Biochemist: The target is acyl carrier protein from *Streptomyces*, and the binder is a nanobody, each numbered sequentially along its chain.
Target sequence: MKSEQSVHQALVALLDRTVEDLAPADIEWDSDLKDDLDIDSLARLEVIAAIEEHWSIKVPEEDAEELHTVRQTVDYIIEATNTPA
Starting binder sequence: EVQLVESGGGLVQPGGSLRLSCAASGVTLSTIGVGWFRQAPGKGREFVATHFKLGSLSRTNYADSVKGRFTISRDNAGNSVYLQMNSLRAEDTAVYYCLFKAYDKSRGYKAYEYWGQGTQVTVSS

Folding the sequences together gives this model.
Amino acid sequence: MKSEQSVHQALVALLDRTVEDLAPADIEWDSDLKDDLDIDSLARLEVIAAIEEHWSIKVPEEDAEELHTVRQTVDYIIEATNTPA
Amino acid sequence: EVQLVESGGGLVQPGGSLRLSCAASGVTLSTIGVGWFRQAPGKGREFVATHFKLGSLSRTNYADSVKGRFTISRDNAGNSVYLQMNSLRAEDTAVYYCLFKAYDKSRGYKAYEYWGQGTQVTVSS
Repeated sequence: MKSEQSVHQALVALLDRTVEDLAPADIEWDSDLKDDLDIDSLARLEVIAAIEEHWSIKVPEEDAEELHTVRQTVDYIIEATNTPA
Repeated sequence: EVQLVESGGGLVQPGGSLRLSCAASGVTLSTIGVGWFRQAPGKGREFVATHFKLGSLSRTNYADSVKGRFTISRDNAGNSVYLQMNSLRAEDTAVYYCLFKAYDKSRGYKAYEYWGQGTQVTVSS
């Protein structure tokens, strides 16, 4: 099971390199991806694709639509990378 | 304002069964995680079972010590969680706590954890 801290650090780095004009210092746990980080719908598709590639997971559109904050995204990634019971 | 109502604990003989229930009320929540933890005398609180759901993703996890004997479930609305405990052993004796983890959409999807007060399970001959 990946730690919450390690997934958060990897996600912050991923956002920094995927989203133009976004610095790691501006990315907080409760930051809203759209409203606080200005990730528009095209950039969001790029972020989701990068998440899928980095963690080797699938993020269906309906799930992506429920990822509003950094924290929700970290929680999703952690659970999506868990070995299914 | 948020209330968790636990029930189902008690005294049971080894090999017996109990079903724990936990219901949440007093909030409008998007519940993403439910779980059971336990604490035996003189020990720290330990993970027993969890169930995560966000969108289409659904994951259930059990501690190795309870796999095959305990089953977590939740109702369709997600406001109640259950723990079916079969083949109980003396080492299962503990106070069992339910956990609800939810995002509050009215507060910018801030995450909240709610813990029950605990219910005693005693497995003794």
Everything we discuss, structures and effects of mutations alike, is computed by a structure prediction model and its interface score, not measured. I wonder if you could help me understand the effect of glycine 55 to glutamine, serine 56 to arginine and lysine 101 to serine on how well the binder recognises the target.

Structural biologist: Predicted recognition suffers badly, so the starting sequence remains the working design. In it, the binder's Ser56, in CDR2, packs against target Glu62 and hydrogen-bonds to target Asp63 through both backbone and side chain. Gly55 sits lightly beside Asp63 and Glu66, while Lys101, in CDR3, forms a salt bridge with target Asp75. With the mutations, the model finds no dependable placement. Serine cannot replace lysine's positive charge opposite Asp75, which probably contributes, but the three changes aren't separated.

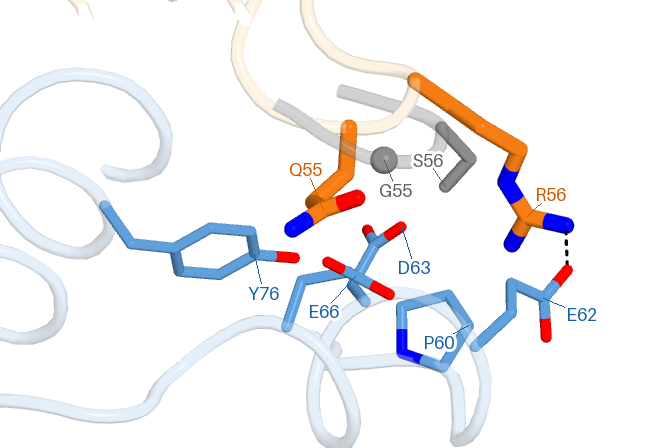
Binder mutations serine 56 to arginine and glycine 55 to glutamine near target Glu62, Asp63 and Glu66, with old side chains gray, new ones orange and target residues blue. Each close-up shows one of several predicted models, with close polar atoms joined by dashes; the text counts only contacts that most of the models share.

Biochemist: Summarise the binding consequence of the glycine 33 to glutamate, serine 56 to threonine and glutamate 113 to tyrosine variant for the target.

Structural biologist: Enhanced binding is predicted, and all three mutations enter the working design. Thr56 keeps both of serine's hydrogen bonds to target Asp63 and now packs on Asp63 as well as Glu62; its extra methyl group plausibly helps. In CDR1, Glu33 goes from no steady contact to lying near target Glu79, a like charge that offers no obvious benefit. Tyr113, in CDR3, only brushes target Arg71. The gain belongs to the set, not demonstrably to any one member.

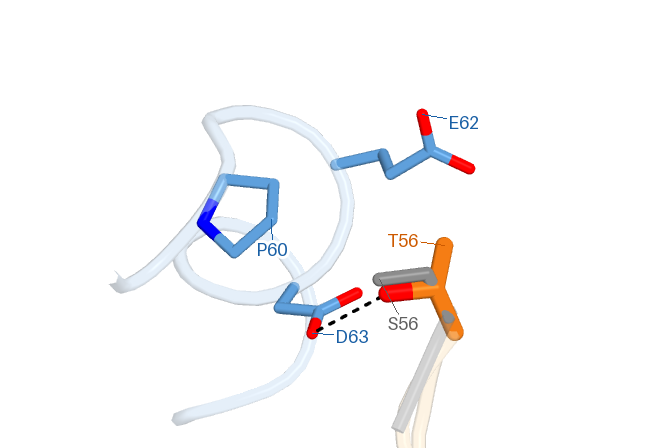
The binder's serine 56 to threonine mutation beside target Pro60, Glu62 and Asp63.

Biochemist: If we swap in the glycine 55 to serine and tyrosine 103 to histidine variant, does the binder hold onto the target any differently?

Structural biologist: Yes, it is predicted to lose hold, by a wide margin, and the working design stands. Before the change, Gly55 lies close to target Asp63 and Glu66 without firm contact, and Tyr103, in CDR3, packs on target Gln72 and hydrogen-bonds to Asp75. Afterwards neither site has a reliable modelled arrangement. Serine is a small addition, and the contacts don't explain so large a drop or show which mutation causes it.

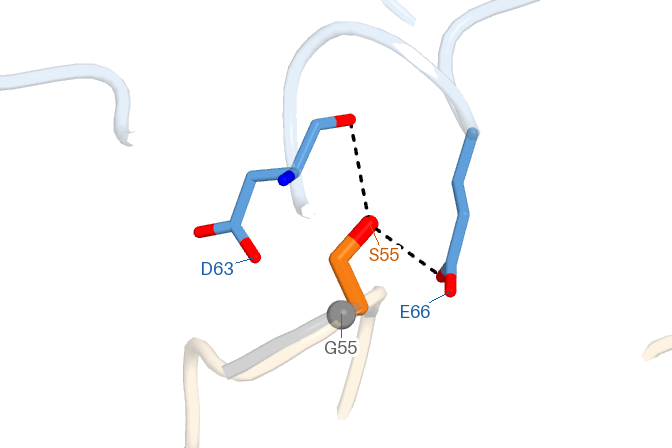
The binder's glycine 55 to serine mutation near target Asp63 and Glu66.

Biochemist: Comment on whether phenylalanine 52 to tyrosine, leucine 57 to phenylalanine and tyrosine 109 to aspartate together favour or disfavour binding to the target.

Structural biologist: The prediction is that they strongly disfavour it, so none is kept. In the working design, Phe52 packs on target Asp75 and Glu79, and Leu57 on Tyr76, Glu79 and Ala80. Tyr109 packs on target His68 and Gln72 and hydrogen-bonds to His68. The candidate loses a trustworthy interface altogether. Aspartate lacks tyrosine's aromatic ring, a likely cost at 109, though the other two mutations could also contribute.

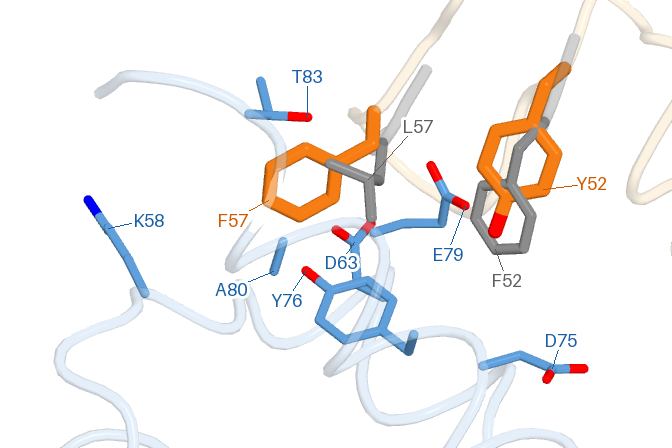
Binder mutations leucine 57 to phenylalanine and phenylalanine 52 to tyrosine around target Asp75, Tyr76, Glu79 and Ala80.

Biochemist: I wonder if you could help me understand the effect of glutamate 33 to arginine with arginine 59 to threonine on how well the binder recognises the target.

Structural biologist: Recognition is predicted to suffer, and the working design is unchanged. Arg33 turns an awkward like-charge approach into a salt bridge with target Glu79. Meanwhile, position 59 in CDR2 gives up arginine's packing on Glu79 and its hydrogen bond to that residue's backbone. Thr59 hydrogen-bonds to Glu79 and packs on target Thr83 instead. Losing arginine's longer, charged side chain may outweigh the new salt bridge, but the pair leaves that unproven.

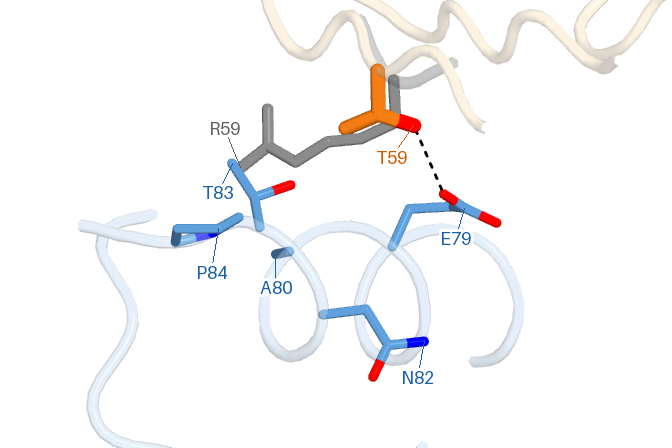
The binder's arginine 59 to threonine mutation near target Glu79, Asn82 and Thr83.

Biochemist: Summarise the binding consequence of the leucine 54 to valine and alanine 111 to aspartate variant for the target.

Structural biologist: Enhanced binding is predicted, so both mutations are carried forward. Val54, in CDR2, still packs on target Glu66 and Tyr76, as leucine did. In CDR3, Ala111 had only grazed target Asp30 and Arg71; Asp111 lies near Asp75, another acid. Elsewhere, Ile32 gains packing on target Gln72, but Thr56 loses packing on Glu62, and Tyr103 loses its contacts with Gln72 and Asp75. This tally doesn't account for the improvement.

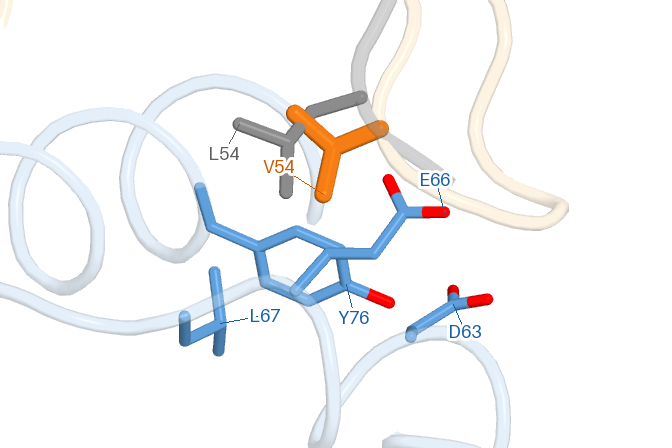
The binder's leucine 54 to valine mutation beside target Glu66, Leu67 and Tyr76.

Biochemist: If we swap in the arginine 59 to lysine and tyrosine 109 to phenylalanine variant, does the binder hold onto the target any differently?

Structural biologist: Yes, it is predicted to lose hold, and the working design stays put. Lys59 keeps the positive charge and the packing on target Glu79. The clearer shift is at 109: tyrosine packs on target His68 and makes a backbone hydrogen bond to Gln72, whereas phenylalanine packs on Asp32 and Thr69. Thr56 regains packing on Glu62, without rescuing the candidate. The lost contacts at 109 are a reasonable suspect, not an isolated cause.

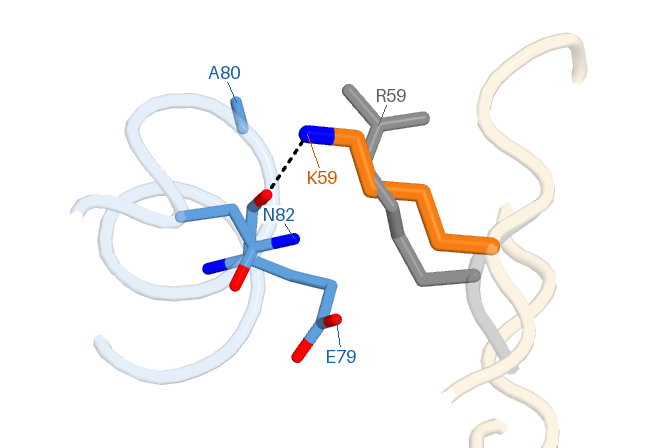
The binder's arginine 59 to lysine mutation near target Glu79, Ala80 and Asn82.

Biochemist: Comment on whether glycine 55 to glutamate and threonine 56 to isoleucine favour or disfavour binding to the target.

Structural biologist: They are predicted to disfavour it heavily, and neither is adopted. Gly55 now makes a backbone hydrogen bond to target Glu66, while Thr56 hydrogen-bonds to Asp63 through backbone and side chain. The candidate has no settled interface. Isoleucine cannot make the side-chain hydrogen bond, and Glu55 puts a negative charge near target acids; either could plausibly hurt.

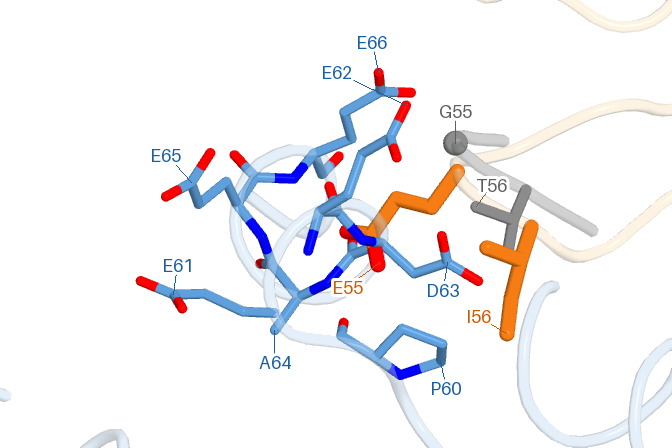
Binder mutations threonine 56 to isoleucine and glycine 55 to glutamate, laid onto the earlier design's pose near target Glu62, Asp63 and Glu66.

Biochemist: I wonder if you could help me understand the effect of phenylalanine 52 to tyrosine with tyrosine 103 to methionine on how well the binder recognises the target.

Structural biologist: Predicted recognition looks essentially the same, so the working design is retained. Phe52 packs on target Asp75, Tyr76 and Glu79; Tyr52 keeps only Glu79. Met103 retains Tyr103's packing on target His68 and adds Gln72. Arg59 also gains packing on Pro84 and a hydrogen bond to the backbone of Asn82. These gains may offset the lost packing at 52.

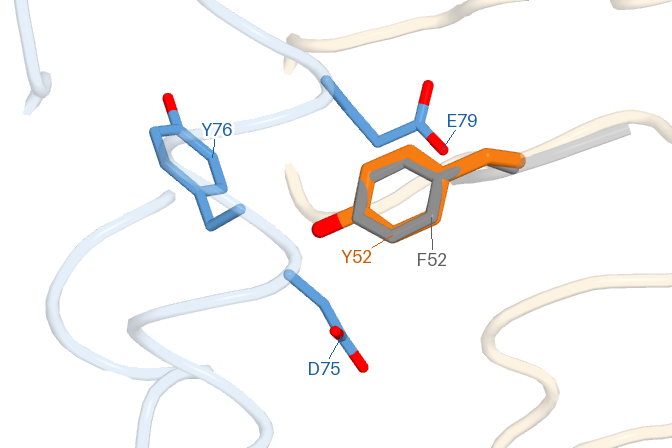
The binder's phenylalanine 52 to tyrosine mutation near target Asp75, Tyr76 and Glu79.

Biochemist: Summarise the binding consequence of the glycine 55 to aspartate and lysine 101 to histidine variant for the target.

Structural biologist: Greatly reduced binding is predicted, leaving the working design in place. Gly55's backbone hydrogen bond to target Glu66 and Lys101's salt bridge with Asp75 are both without a dependable counterpart in the candidate. Charge offers a likely reason: aspartate adds a negative group beside Glu66, and histidine is a weaker source of positive charge than lysine. The two effects remain entangled.

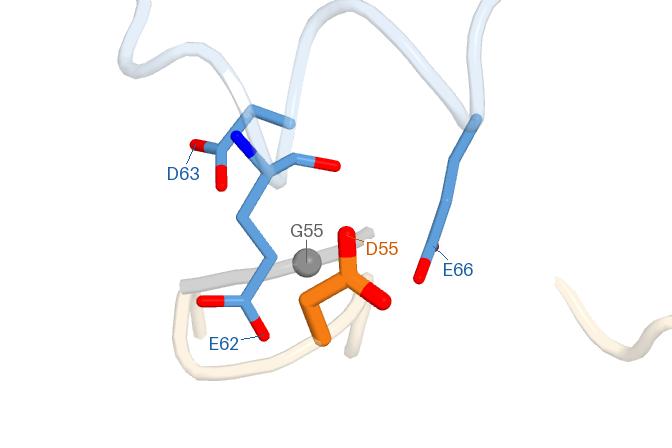
The binder's glycine 55 to aspartate mutation, laid onto the earlier design's pose near target Glu62, Asp63 and Glu66.

Biochemist: If we swap in the threonine 56 to serine and arginine 59 to proline variant, does the binder hold onto the target any differently?

Structural biologist: Yes, the model expects a severe loss of hold, and the working design remains. Thr56 has its paired hydrogen bonds to target Asp63, and Arg59 packs on Glu79. No reliable arrangement survives for either replacement. Proline lacks arginine's long, positively charged side chain, a probable handicap beside Glu79, but serine's share of the loss can't be separated.

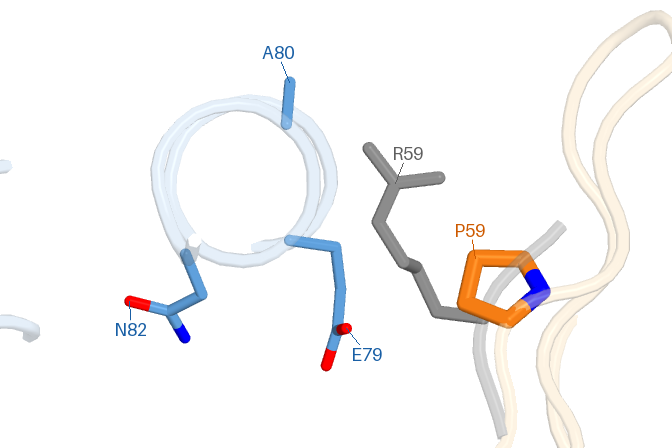
The binder's arginine 59 to proline mutation, laid onto the earlier design's pose near target Glu79, Ala80 and Asn82.

Biochemist: Comment on whether phenylalanine 52 to tyrosine and valine 54 to leucine favour or disfavour binding to the target.

Structural biologist: Together they are predicted to favour it, and both join the working design. Tyr52 again narrows its packing from target Asp75, Tyr76 and Glu79 to Glu79 alone. Leu54 keeps valine's contacts with Glu66 and Tyr76 and adds Leu67, while Thr56 recovers packing on Glu62. Leucine's larger greasy side chain probably helps it reach more of the surface, though the benefit is shown only for the pair.

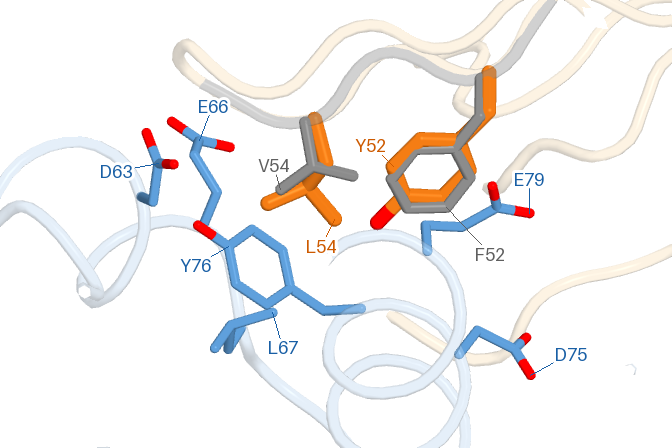
Binder mutations valine 54 to leucine and phenylalanine 52 to tyrosine around target Glu66, Leu67, Tyr76 and Glu79.

Biochemist: I wonder if you could help me understand the effect of leucine 29 to phenylalanine, tyrosine 52 to phenylalanine and aspartate 111 to serine on how well the binder recognises the target.

Structural biologist: Recognition is predicted to suffer, so the working design is kept. Residue 29, in CDR1, has no steady target contact either way. Phe52 regains packing on target Asp75 alongside Glu79. Asp111, however, had been packing on and hydrogen-bonding to target Gln72, and Ser111 merely skims Asp30 and Arg71. Tyr109's backbone hydrogen bond to Gln72 and Lys110's salt bridge with Asp30 also vanish. Those CDR3 losses probably outweigh the gain at 52.

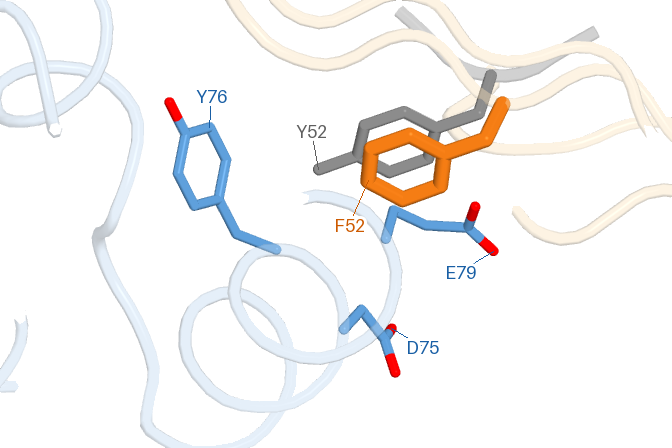
The binder's tyrosine 52 to phenylalanine mutation near target Asp75, Tyr76 and Glu79.

Biochemist: Summarise the binding consequence of the leucine 54 to aspartate and leucine 57 to isoleucine variant for the target.

Structural biologist: Sharply reduced binding is predicted, and neither mutation is taken up. Leu54 packs on target Glu66, Leu67 and Tyr76; Leu57 covers Tyr76, Glu79 and Ala80. The candidate yields no credible interface. Aspartate swaps a greasy side chain for a negative charge near Glu66, a likely problem. Isoleucine stays greasy, and its own effect is unknown.

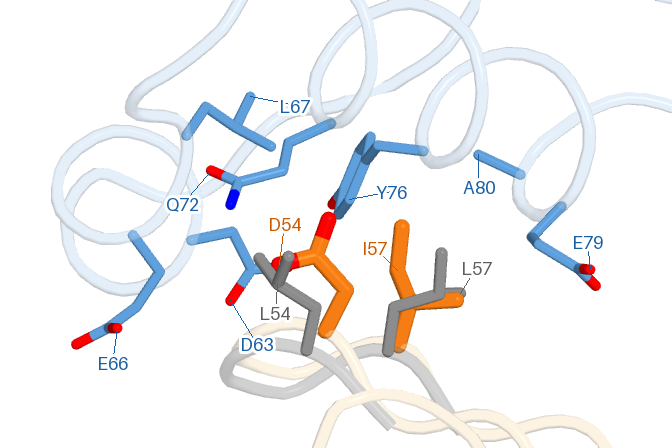
Binder mutations leucine 54 to aspartate and leucine 57 to isoleucine, laid onto the earlier design's pose near target Glu66, Leu67, Tyr76 and Ala80.

Biochemist: If we swap in the tyrosine 109 to lysine and aspartate 111 to histidine variant, does the binder hold onto the target any differently?

Structural biologist: Yes, it is predicted to lose hold by a large margin, and the working design persists. Lys109 merely skirts target Asp30 and Asp35, abandoning tyrosine's packing on His68 and backbone hydrogen bond to Gln72. His111 does find partners, packing on Arg71 and Gln72 and hydrogen-bonding to Thr69, and Tyr103 gains packing on Thr69. But Lys110 loses its salt bridge with Asp30. The missing aromatic contact at 109 is a plausible part of the cost.

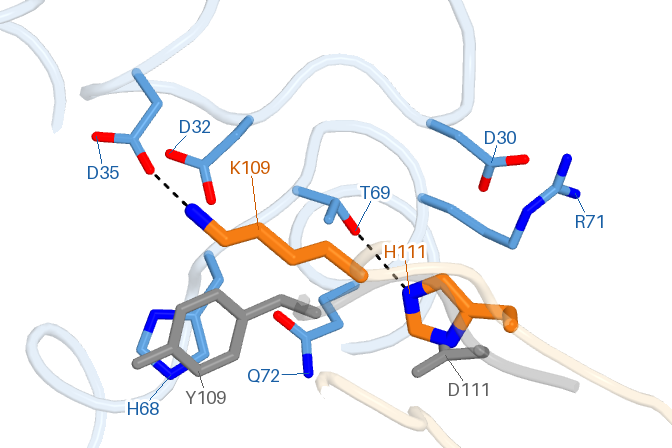
Binder mutations aspartate 111 to histidine and tyrosine 109 to lysine near target Asp30, His68, Thr69 and Gln72.

Biochemist: Comment on whether tyrosine 109 to glycine and aspartate 111 to serine favour or disfavour binding to the target.

Structural biologist: They are predicted to disfavour it strongly, and the working design holds its place. Tyr109's contacts with target His68 and Gln72, and Asp111's packing and hydrogen bond at Gln72, have no dependable replacement. Glycine has no side chain to pack on His68, which likely matters, though serine 111 may add to the damage.

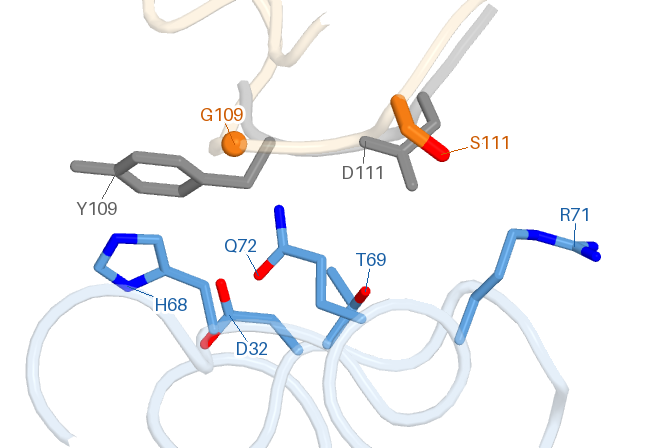
Binder mutations tyrosine 109 to glycine and aspartate 111 to serine near target His68, Arg71 and Gln72.

Biochemist: I wonder if you could help me understand the effect of glycine 55 to proline with tyrosine 109 to glutamine on how well the binder recognises the target.

Structural biologist: Recognition is predicted to suffer, and the working design is untouched. Pro55 actually packs on target Glu62, Asp63 and Glu66, where glycine had only slight contact. But Gln109 has no steady contact in place of tyrosine's. Leu54 trades Leu67 for Asp63, and Thr56 trades Glu62 for Pro60 while losing its side-chain hydrogen bond to Asp63. Glu33 also comes near Asp75, an unhelpful like charge. Losing the aromatic ring at 109 probably contributes.

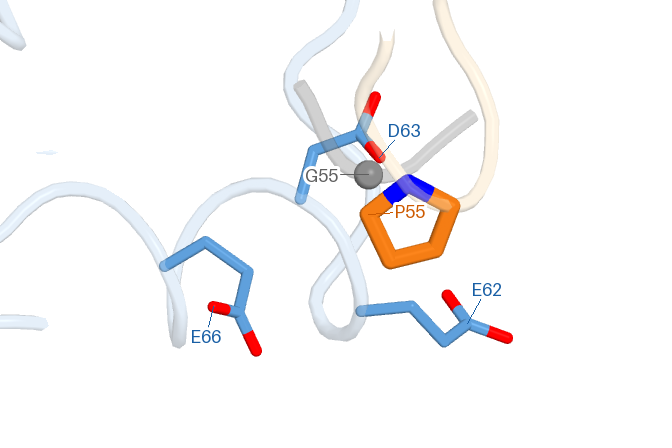
The binder's glycine 55 to proline mutation beside target Glu62, Asp63 and Glu66.

Biochemist: Summarise the binding consequence of the isoleucine 32 to arginine, threonine 56 to serine and tyrosine 103 to aspartate variant for the target.

Structural biologist: Severely reduced binding is predicted, so none of the three is kept. Ile32, in CDR1, packs on target Gln72; Thr56 packs on Glu62 and Asp63 and hydrogen-bonds to Asp63; Tyr103 only touches the edges of Glu66, His68 and Gln72. The candidate has no stable modelled interface. Aspartate 103 would add negative charge near Glu66, a possible penalty, but three simultaneous mutations prevent a firm assignment.

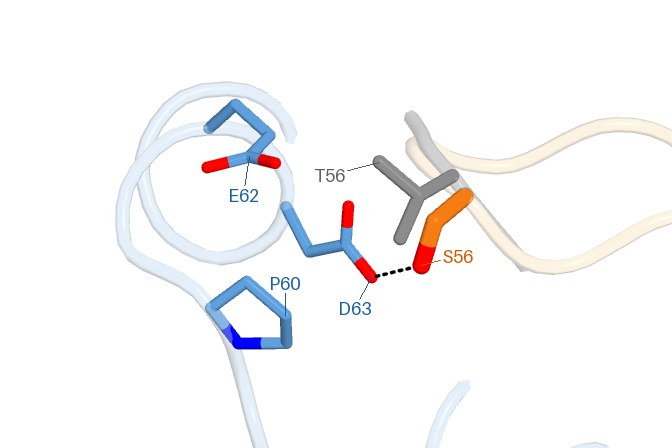
The binder's threonine 56 to serine mutation near target Pro60, Glu62 and Asp63.

Biochemist: Which sequence comes out best overall?

Structural biologist: The working design completed by tyrosine 52 and leucine 54 is the predicted best, far ahead of the start. It also carries Glu33, Thr56, Asp111 and Tyr113.
Best binder sequence: EVQLVESGGGLVQPGGSLRLSCAASGVTLSTIEVGWFRQAPGKGREFVATHYKLGTLSRTNYADSVKGRFTISRDNAGNSVYLQMNSLRAEDTAVYYCLFKAYDKSRGYKDYYYWGQGTQVTVSS

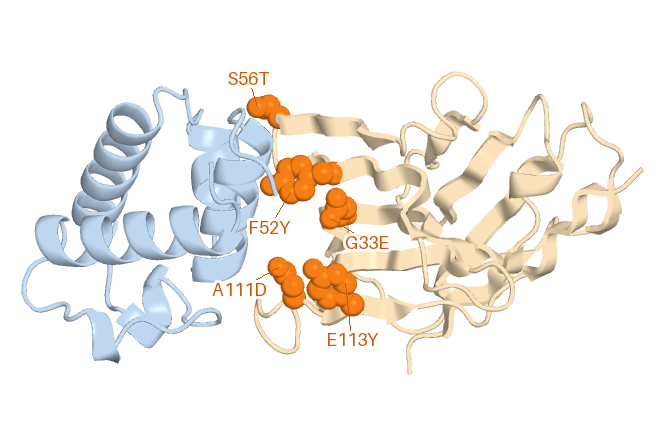
The whole final complex, with the target pale blue, the binder pale orange and the side chains that differ from the start shown as orange spheres.

Biochemist: What does this target want from a binder?

Structural biologist: The predictions favor a greasy CDR2 patch, with leucines 54 and 57 against target Glu66, Leu67, Tyr76, Glu79 and Ala80. Valine at 54 is tolerated; aspartate there appears in a failed pair. Beside that patch, threonine 56 suits Asp63 by combining packing with hydrogen bonding. Keep glycine at 55: every replacement tried accompanies a loss, though never alone.

Positive charge belongs at 101, facing Asp75, and arginine is the safest choice at 59, near Glu79. In CDR3, keep tyrosine 109 for His68 and Gln72: aspartate, lysine, glycine, phenylalanine and glutamine all appear in weaker candidates. Lysine 110 can pair with Asp30, and aspartate 111 can engage Gln72.

Be wary of adding acids near Asp63, Glu66, Asp75 and Glu79, though Glu33 and Asp111 show that this is no absolute rule. Position 52 accepts phenylalanine or tyrosine, with no isolated verdict between them. Since every candidate combines mutations, these are preferences to test one at a time, not proven requirements.